Student: The target is the IFT140 first beta-propeller domain-containing protein from Percomorphaceae, possibly just one domain of it: MAVYFDHPIDAPESSGAPIQLTWHPVSPVLAVASSSPSSGGTVDVYMQQGDFVEKCHLERSYQPTVVHWHPTKPVLAVGWGNGEVILLTYPSGDHTALPNTHSVSCTLLKWSGLGSRLVTGDQVKTRFESHRSRL

The starting nanobody, numbered sequentially along its chain, is: QVQLQESGGGLVQAGGSLRLSCVASGRIFSNYLMVWFRQAPGKERKFVAAILRGATAEAESVKGRFTISRDNAKNTVHLQMNSLKPEDTAVYYCHSVDLDTRKSYWGKGTQVTVSS

Predicted starting complex, target first:
């Protein structure tokens, strides 16, 4: 599973953050990433019964730019406009920032098919990082 | 306050199409998440499709067959349902969530019945 890679991909800088809605592939939950009226951004987890999970609310002064659910575990990877990457666990709301990810907006974030690896990238470079699921 | 009124339900043969509409009596603000849910007899309510601004998400069971859209000028959200199957039979509910205040509103529902 070593990761092999690491070609920088140079791309023009994006001036906007996308809004994302994505269902977990196996759990009945929807991740909602959007701008916040407090001039930042939010990420929430929305249940199919129509309620948000209060503990899973994330709010930052920068916008979420990309999100991706772990393929089987209740872990959401969130990339942010400052390059930070957070792993958020549903329903507990536990979250952890990954060290040393990016210094500009995170625009690529994908789990491997088995969930043992996470690929992160920004508009200047793509990075491949090995992160094990910890739930 | 927002009140939601669904319309466009009815009886249709399998393979047919319907277009549901949800008209809001208040403003649909750009920061409102708009969601279609459905509830079959004796079952729990389930997610069908959601839209926030230009981003959409459809449940896997309807992906490729149902499309959610919104018309902000008419304060309306639509659900275009194609290739309908008997298992799509349900009451369809429109749901609106103000992401700033977390307040939400439910419509009364519209019945969709798909005969084989």
């Amino acid at each position: 599973m070593a990761v092999y890679f690491d070609h920088p991909i140079d791309a023009p800088e994006s001036s906007g953050a996308p809004i994302q809605l994505t269902w977990h592939p196996v759990s009945p939950v929807l991740a909602v990433a959007s701008s916040s009226p407090s001039s930042g951004g939010t990420v929430d987890v929305y249940m199919q019964q129509g309620d948000f999970v209060e503990k899973c609310h994330l709010e930052r002064s920068y916008q979420p730019t990309v999100v991706h659910w772990h393929p089987t575990k209740p872990v959401l990877a969130v990339g942010w406009g400052n390059g930070e990457v957070i792993l958020l666990t549903y329903p507990s709301g536990d979250h952890t920032a990954l060290p040393n990810t990016h210094s500009v907006s995170c625009t690529l974030l994908k789990w491997s098919g088995l969930g043992s690896r996470l690929v992160t990238g920004d508009q200047v470079k793509t990075r491949f990082e090995s992160h094990r699921s910890r739930l | 306050q927002v009140q939601l009124q669904e319309s466009g339900g009815g009886l249709v043969q399998a393979g047919g199409s319907l277009r549901l509409s949800c008209v809001a009596s208040g403003r649909i603000f750009s920061n409102y998440l708009m969601v279609w849910f459905r509830q079959a007899p004796g079952k729990e309510r389930k997610f069908v499709a959601a839209i926030l601004r230009g981003a959409t998400a459809e449940a896997e069971s309807v992906k490729g067959r149902f499309t959610i859209s919104r018309d902000n000028a008419k304060n309306t959200v639509h659900l275009q349902m194609n290739s309908l199957k008997p298992e799509d039979t349900a009451v369809y509910y429109c749901h609106s969530v103000d992401l700033d205040t977390r307040k939400s509103y439910w419509g009364k529902g519209t019945q969709v019945t798909v005969s084989s």

Tutor: Every structure and change in binding here is predicted, not measured.

Student: The first candidate has methionine in place of Ala57, a CDR2 residue resting against target Leu21 and Trp23. Is binding tightened or loosened?

Tutor: Loosened, by the look of the prediction. Methionine adds target Thr22, but the binder shifts and its Arg53 and Ala55 lose their contacts. The side chain is probably too long here.

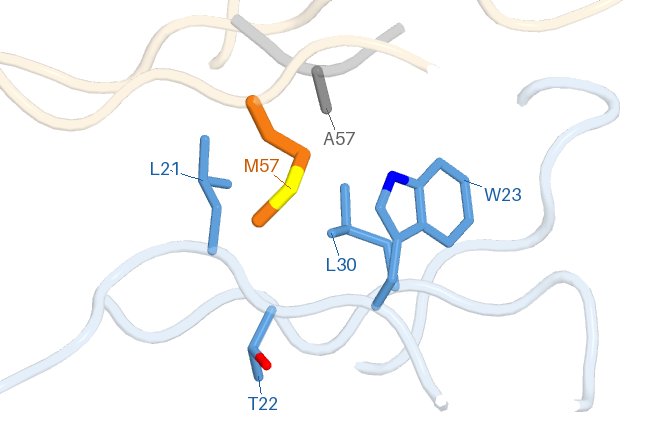
Methionine in place of Ala57 near target Leu21, Thr22 and Trp23, with the old side chain gray, the new orange and the target blue. These views use one predicted model apiece and draw its polar contacts as dashes; the text goes by what most predictions agree on, which may be fewer bonds.

Student: Comment on phenylalanine in place of Tyr32, in CDR1, which has no steady target contact. Does it favour binding?

Tutor: It makes little predicted difference. Phenylalanine also stays clear of the target, so the hydroxyl seems dispensable. We keep the starting design.

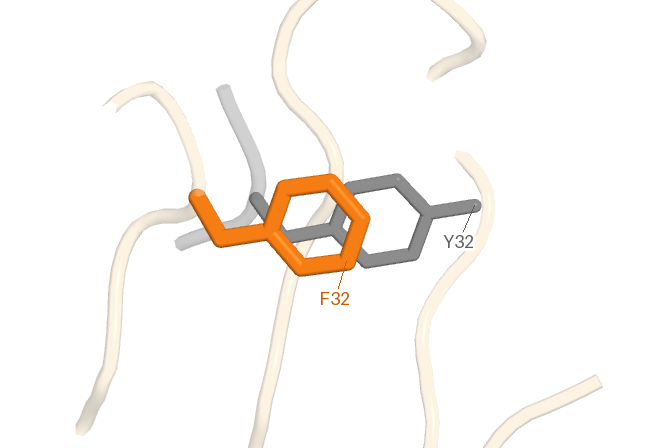
Phenylalanine in place of Tyr32, with no target residue close enough to draw.

Student: Val35, in CDR1, lies against target Tyr46. Does threonine there cost us anything?

Tutor: No, it gains predicted binding and becomes the best design so far. The Tyr46 contact stays, while binder Leu33 reaches target Phe52 and binder His95 reaches target Gly50. Threonine keeps valine's shape and adds a hydroxyl, which may suit the tyrosine's own.

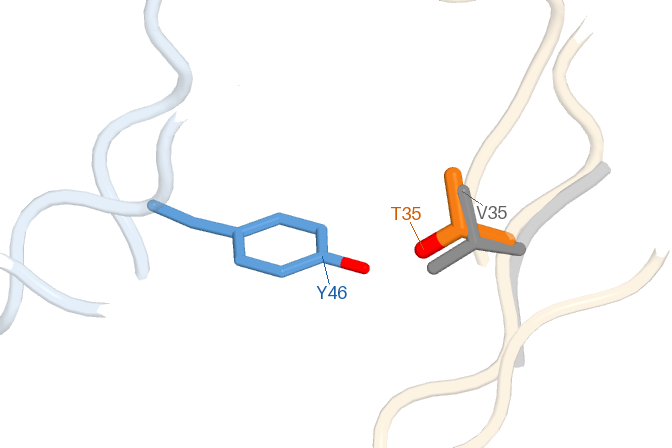
Threonine in place of Val35, beside target Tyr46.

Student: Arg102, in CDR3, forms a salt bridge with target Asp44, hydrogen-bonds to His57 and leans on Phe52. Does histidine in its place tighten or loosen binding?

Tutor: It loosens predicted binding greatly. Histidine keeps target Phe52 and hydrogen-bonds to Tyr46, but the links to Asp44 and His57 vanish. It likely lacks the reach and dependable positive charge they need.

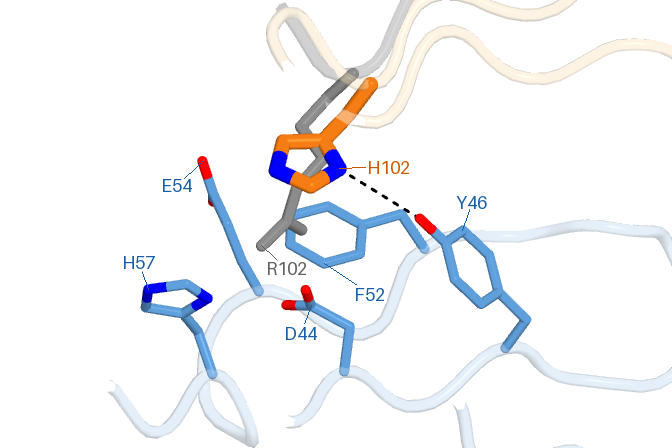
Histidine in place of Arg102, with target Asp44, Tyr46, Phe52 and His57.

Student: His95, in CDR3, hydrogen-bonds to target Tyr46 and touches Gly50. Is tyrosine in its place favourable?

Tutor: It strongly disfavours modelled binding. The binder moves, the new ring meets target Leu30 instead, and binder Leu33 and Thr35 both lose target Tyr46. The larger ring probably doesn't fit.

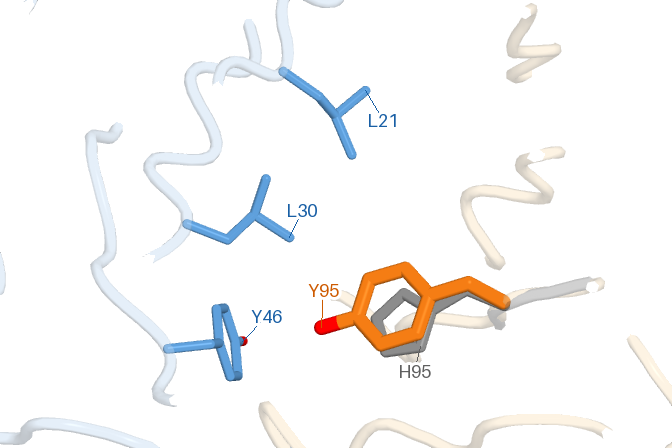
Tyrosine in place of His95, with target Leu21, Leu30 and Tyr46.

Student: Next, CDR2 takes aspartate in place of Leu52, valine in place of Glu58 and isoleucine in place of Ala59. The leucine covers target Ile19 and Leu21, the glutamate makes a backbone hydrogen bond to target Trp23, and the alanine grazes that tryptophan. Any cost?

Tutor: Yes, a large predicted loss, with no reliable placement of the binder. A charge against a greasy patch is a plausible cause, but the edits can't be separated.

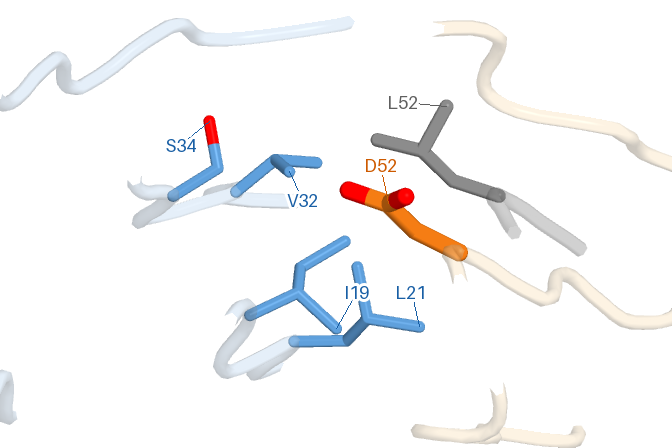
Aspartate in place of Leu52, with target Ile19 and Leu21.

Student: With leucine in place of Thr35, our contact with target Tyr46, is binding tighter or looser?

Tutor: Looser, in the model. Leucine still touches Tyr46, but binder Leu33 loses target Tyr46 and Phe52, and binder His95 loses target Gly50. The extra bulk seems to hold its neighbours away.

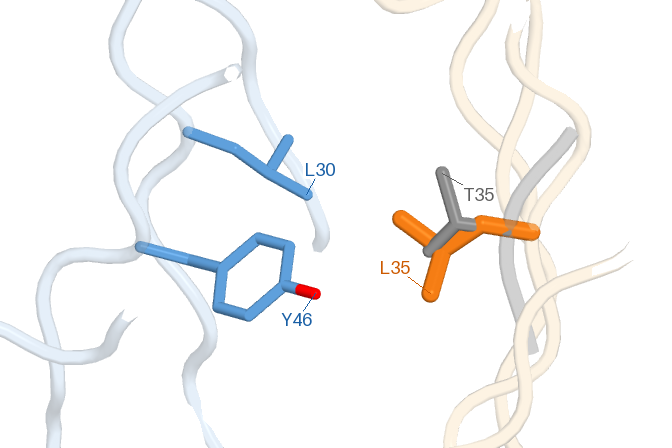
Leucine in place of Thr35, with target Leu30 and Tyr46.

Student: Comment on arginine alone in place of Leu52, which sits on target Ile19 and Leu21.

Tutor: It is predicted to disfavour binding heavily. The binder shifts, and arginine abandons both residues to hydrogen-bond with target Ser34. That suggests a polar bond is poor compensation for this hydrophobic packing.

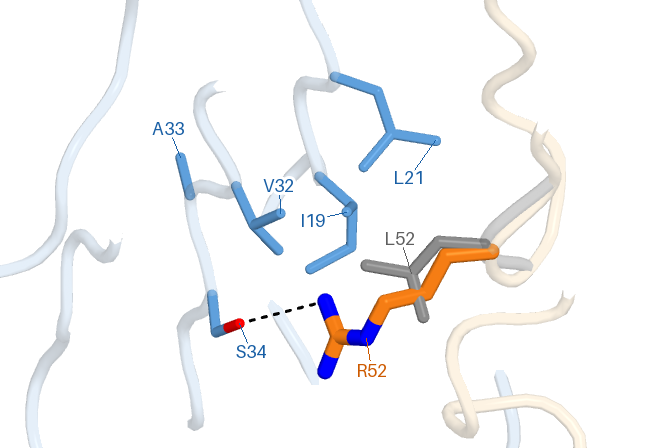
Arginine in place of Leu52, with target Ile19, Leu21 and Ser34.

Student: What about aspartate in place of Leu33, serine in place of Thr35 and tyrosine in place of Arg53? The leucine touches target Leu21, Tyr46 and Phe52, the threonine Tyr46, and the arginine Ile19. Do we pay for that?

Tutor: Yes, predicted binding falls sharply, and the model can't settle on a bound arrangement. Burying aspartate among hydrophobic residues may be responsible, though any of the edits could contribute.

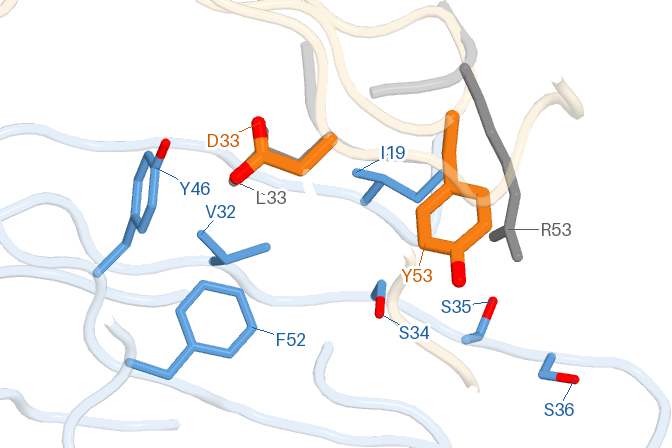
Aspartate in place of Leu33 and tyrosine in place of Arg53, with target Ile19, Tyr46 and Phe52.

Student: Ser104, in CDR3, only brushes target Gly50. Does asparagine there tighten or loosen things?

Tutor: Predicted binding loosens. Asparagine makes no lasting target contact, and so small a change in contacts doesn't explain the result.

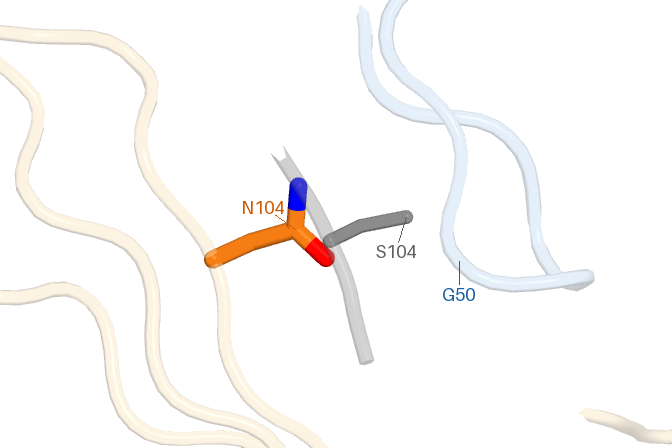
Asparagine in place of Ser104, near target Gly50.

Student: Is serine alone in place of Thr35, against target Tyr46, favourable?

Tutor: It disfavours computed binding. Serine hardly reaches Tyr46, and binder Leu33 loses target Phe52, although the framework gains contacts around target Gln48. Threonine's methyl group apparently matters alongside its hydroxyl.

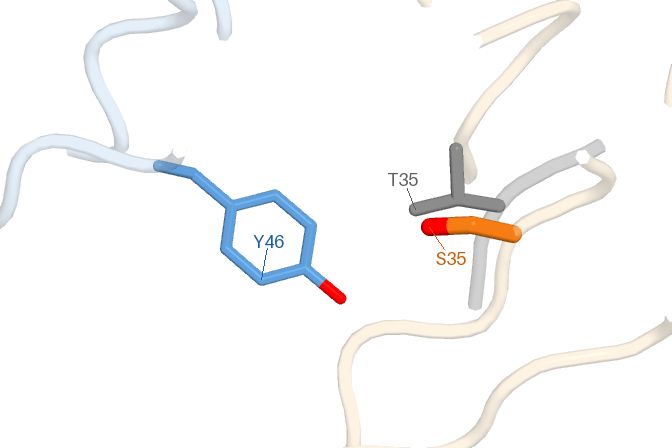
Serine in place of Thr35, beside target Tyr46.

Student: Now take methionine in place of Arg53, leucine in place of Thr56 and tyrosine in place of Leu99. The old residues respectively touch target Ile19, skim Leu21 and rest on Phe52. Is there a cost?

Tutor: No cost; predicted binding holds, and the best design so far stays. Methionine and leucine keep the old contacts. Tyrosine adds target Val32 and hydrogen bonds to Ser34, Thr42 and Asp44. Those bonds may merely replace bonds to water, or the edits may offset each other.

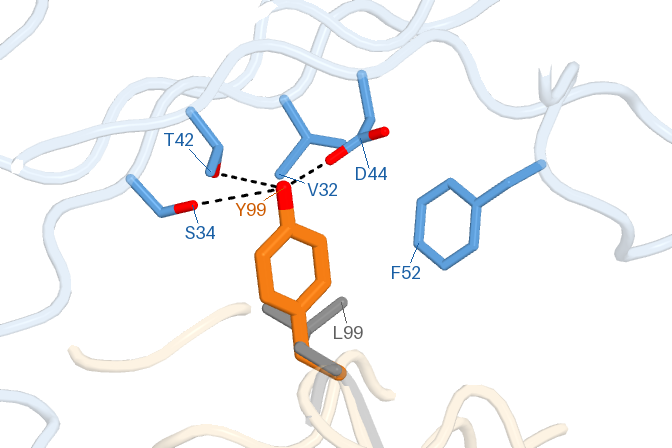
Tyrosine in place of Leu99, with target Val32, Ser34, Thr42, Asp44 and Phe52.

Student: With leucine in place of His95, which bonds to target Tyr46 and touches Gly50, is binding tightened or loosened?

Tutor: Much loosened in the prediction, which finds no trustworthy binding position. Taken with the tyrosine result, this suggests the site needs both histidine's compact shape and its hydrogen bond.

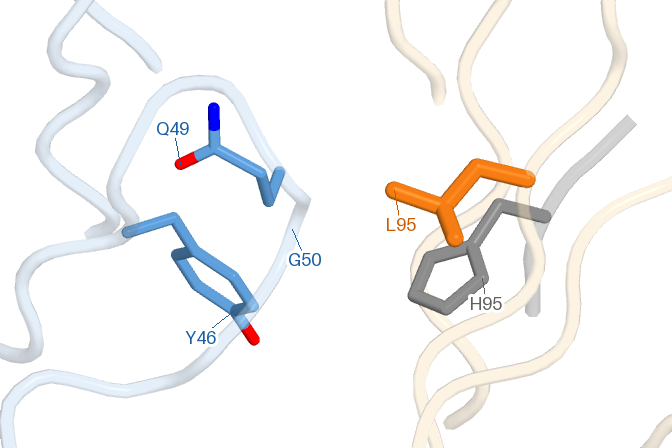
Leucine in place of His95, with target Tyr46, Gln49 and Gly50.

Student: Comment on tryptophan in place of Ala59, which scarcely meets target Trp23.

Tutor: It favours predicted binding and gives a new best design so far. The ring lies against target Trp23 and Pro28, while binder Lys46 and Phe47 gain contacts with target Gln48. It probably covers surface that alanine can't reach.

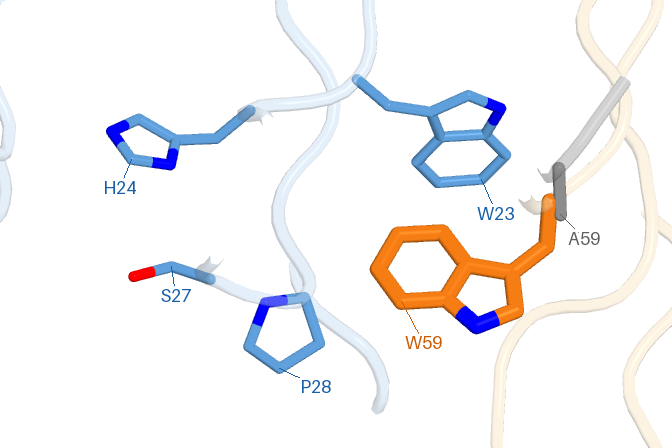
Tryptophan in place of Ala59, with target Trp23 and Pro28.

Student: Suppose we put valine in place of Thr35, alanine in place of Trp59 and asparagine in place of Asp98. The threonine now hydrogen-bonds to target Tyr46, the tryptophan covers Trp23 and Pro28, and the aspartate has no steady partner. Does that cost anything?

Tutor: Yes, predicted binding is lost. The hydrogen bond and the ring's packing disappear, and asparagine finds no partner either. Undoing both earlier gains is the likely reason, though asparagine's share is unknown.

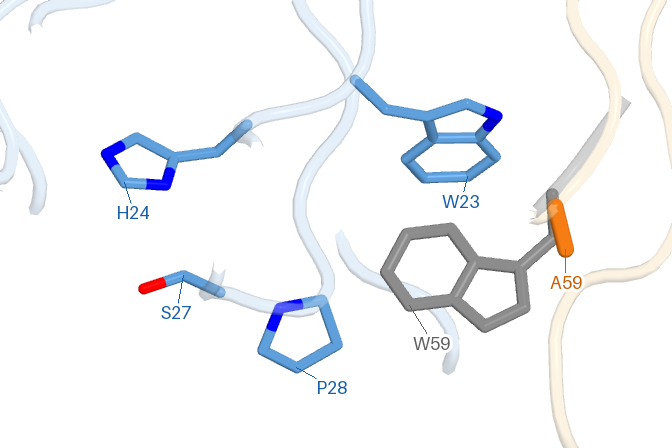
Alanine in place of Trp59, with target Trp23 and Pro28.

Student: Val97, in CDR3, touches target Tyr46 and Phe52. Tighter or looser with threonine?

Tutor: Looser, the model suggests. Threonine keeps only Tyr46, and binder Thr35 and Phe37 lose that residue, despite new framework contacts elsewhere. A site between aromatic rings seems to prefer a wholly nonpolar side chain.

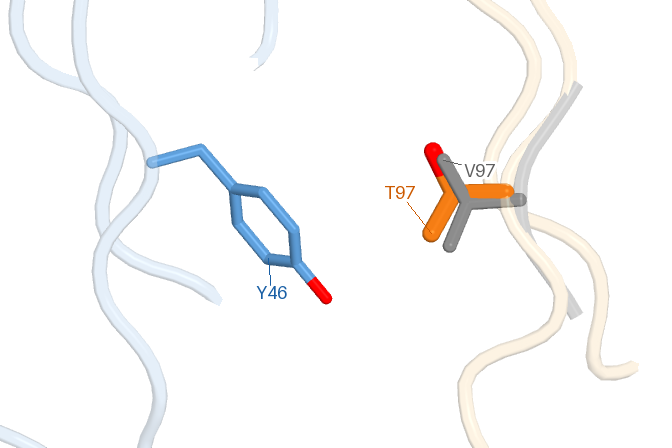
Threonine in place of Val97, beside target Tyr46.

Student: Consider tyrosine in place of Ala55, valine in place of Ala57 and methionine in place of Leu99. The first alanine touches target Ile19 and Leu21, the second Leu21 and Trp23, and the leucine Phe52. Favourable or unfavourable?

Tutor: Together they favour predicted binding, making this the best design so far. Tyrosine spreads over target Ala17, Pro18 and Ile19, while valine and methionine keep their predecessors' partners. Binder Glu44 gains a hydrogen bond to target Gln48, though binder Trp59 loses target Pro28. Broader hydrophobic coverage may explain it, but no single edit can take the credit.

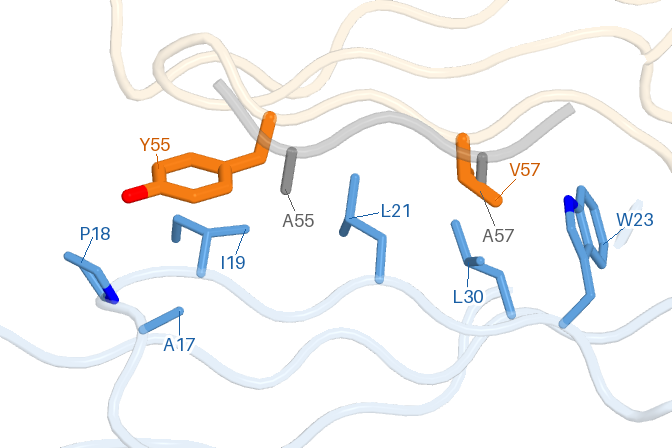
Tyrosine in place of Ala55 and valine in place of Ala57, with target Ala17, Pro18, Ile19, Leu21 and Trp23.

Student: What of phenylalanine in place of Leu52, aspartate in place of Tyr55 and aspartate in place of Glu58? The leucine sits on target Ile19, the tyrosine spans Ala17 to Ile19, and the glutamate just grazes Trp23. Any cost?

Tutor: Yes, computed binding drops, so these edits aren't kept. Phenylalanine meets target Gln20, Leu21, Val32 and Ser34. Binder Asp55 hydrogen-bonds to the backbone of target Gln20 and Leu21, and binder Asp58 makes a backbone hydrogen bond to target Trp23. But binder positions 52, 53 and 55 all leave target Ile19, which may outweigh those additions.

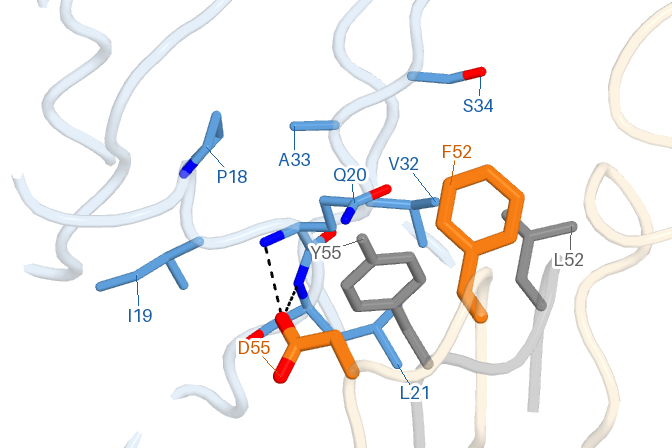
Aspartate in place of Tyr55 and phenylalanine in place of Leu52, with target Pro18, Ile19, Gln20 and Leu21.

Student: Which design comes out best overall?

Tutor: The one carrying Thr35, Tyr55, Val57, Trp59 and Met99. It is predicted to bind far better than the start, with a confidently modelled interface: QVQLQESGGGLVQAGGSLRLSCVASGRIFSNYLMTWFRQAPGKERKFVAAILRGYTVEWESVKGRFTISRDNAKNTVHLQMNSLKPEDTAVYYCHSVDMDTRKSYWGKGTQVTVSS

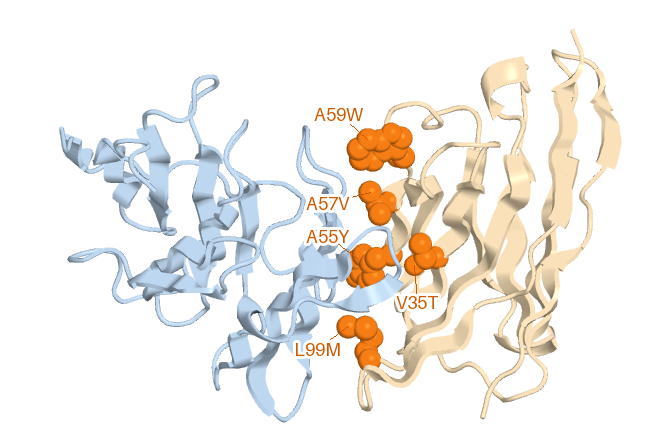
The final complex, with the target pale blue, the binder pale orange and side chains that differ from the start as orange spheres.

Student: So what does this target want from a binder?

Tutor: The predictions favour a close fit around target Tyr46 and Phe52. On the binder, that means a small, branched hydrogen-bonding threonine at 35, histidine at 95, nonpolar valine at 97 and probably a hydrophobic residue at 33. Position 99 appears more tolerant. Arg102 supplies the long, positive side chain for target Asp44 and His57.

Along the target's Ala17 to Trp23 stretch, they favour hydrophobic cover from CDR2: leucine at 52, tryptophan at 59 and, on evidence from combined edits only, tyrosine at 55 and valine at 57.

They disfavour charge at binder position 52 and possibly at 33 and 55, longer side chains at 35 and 57, replacing His95 or Arg102, and trading hydrophobic packing for extra hydrogen bonds.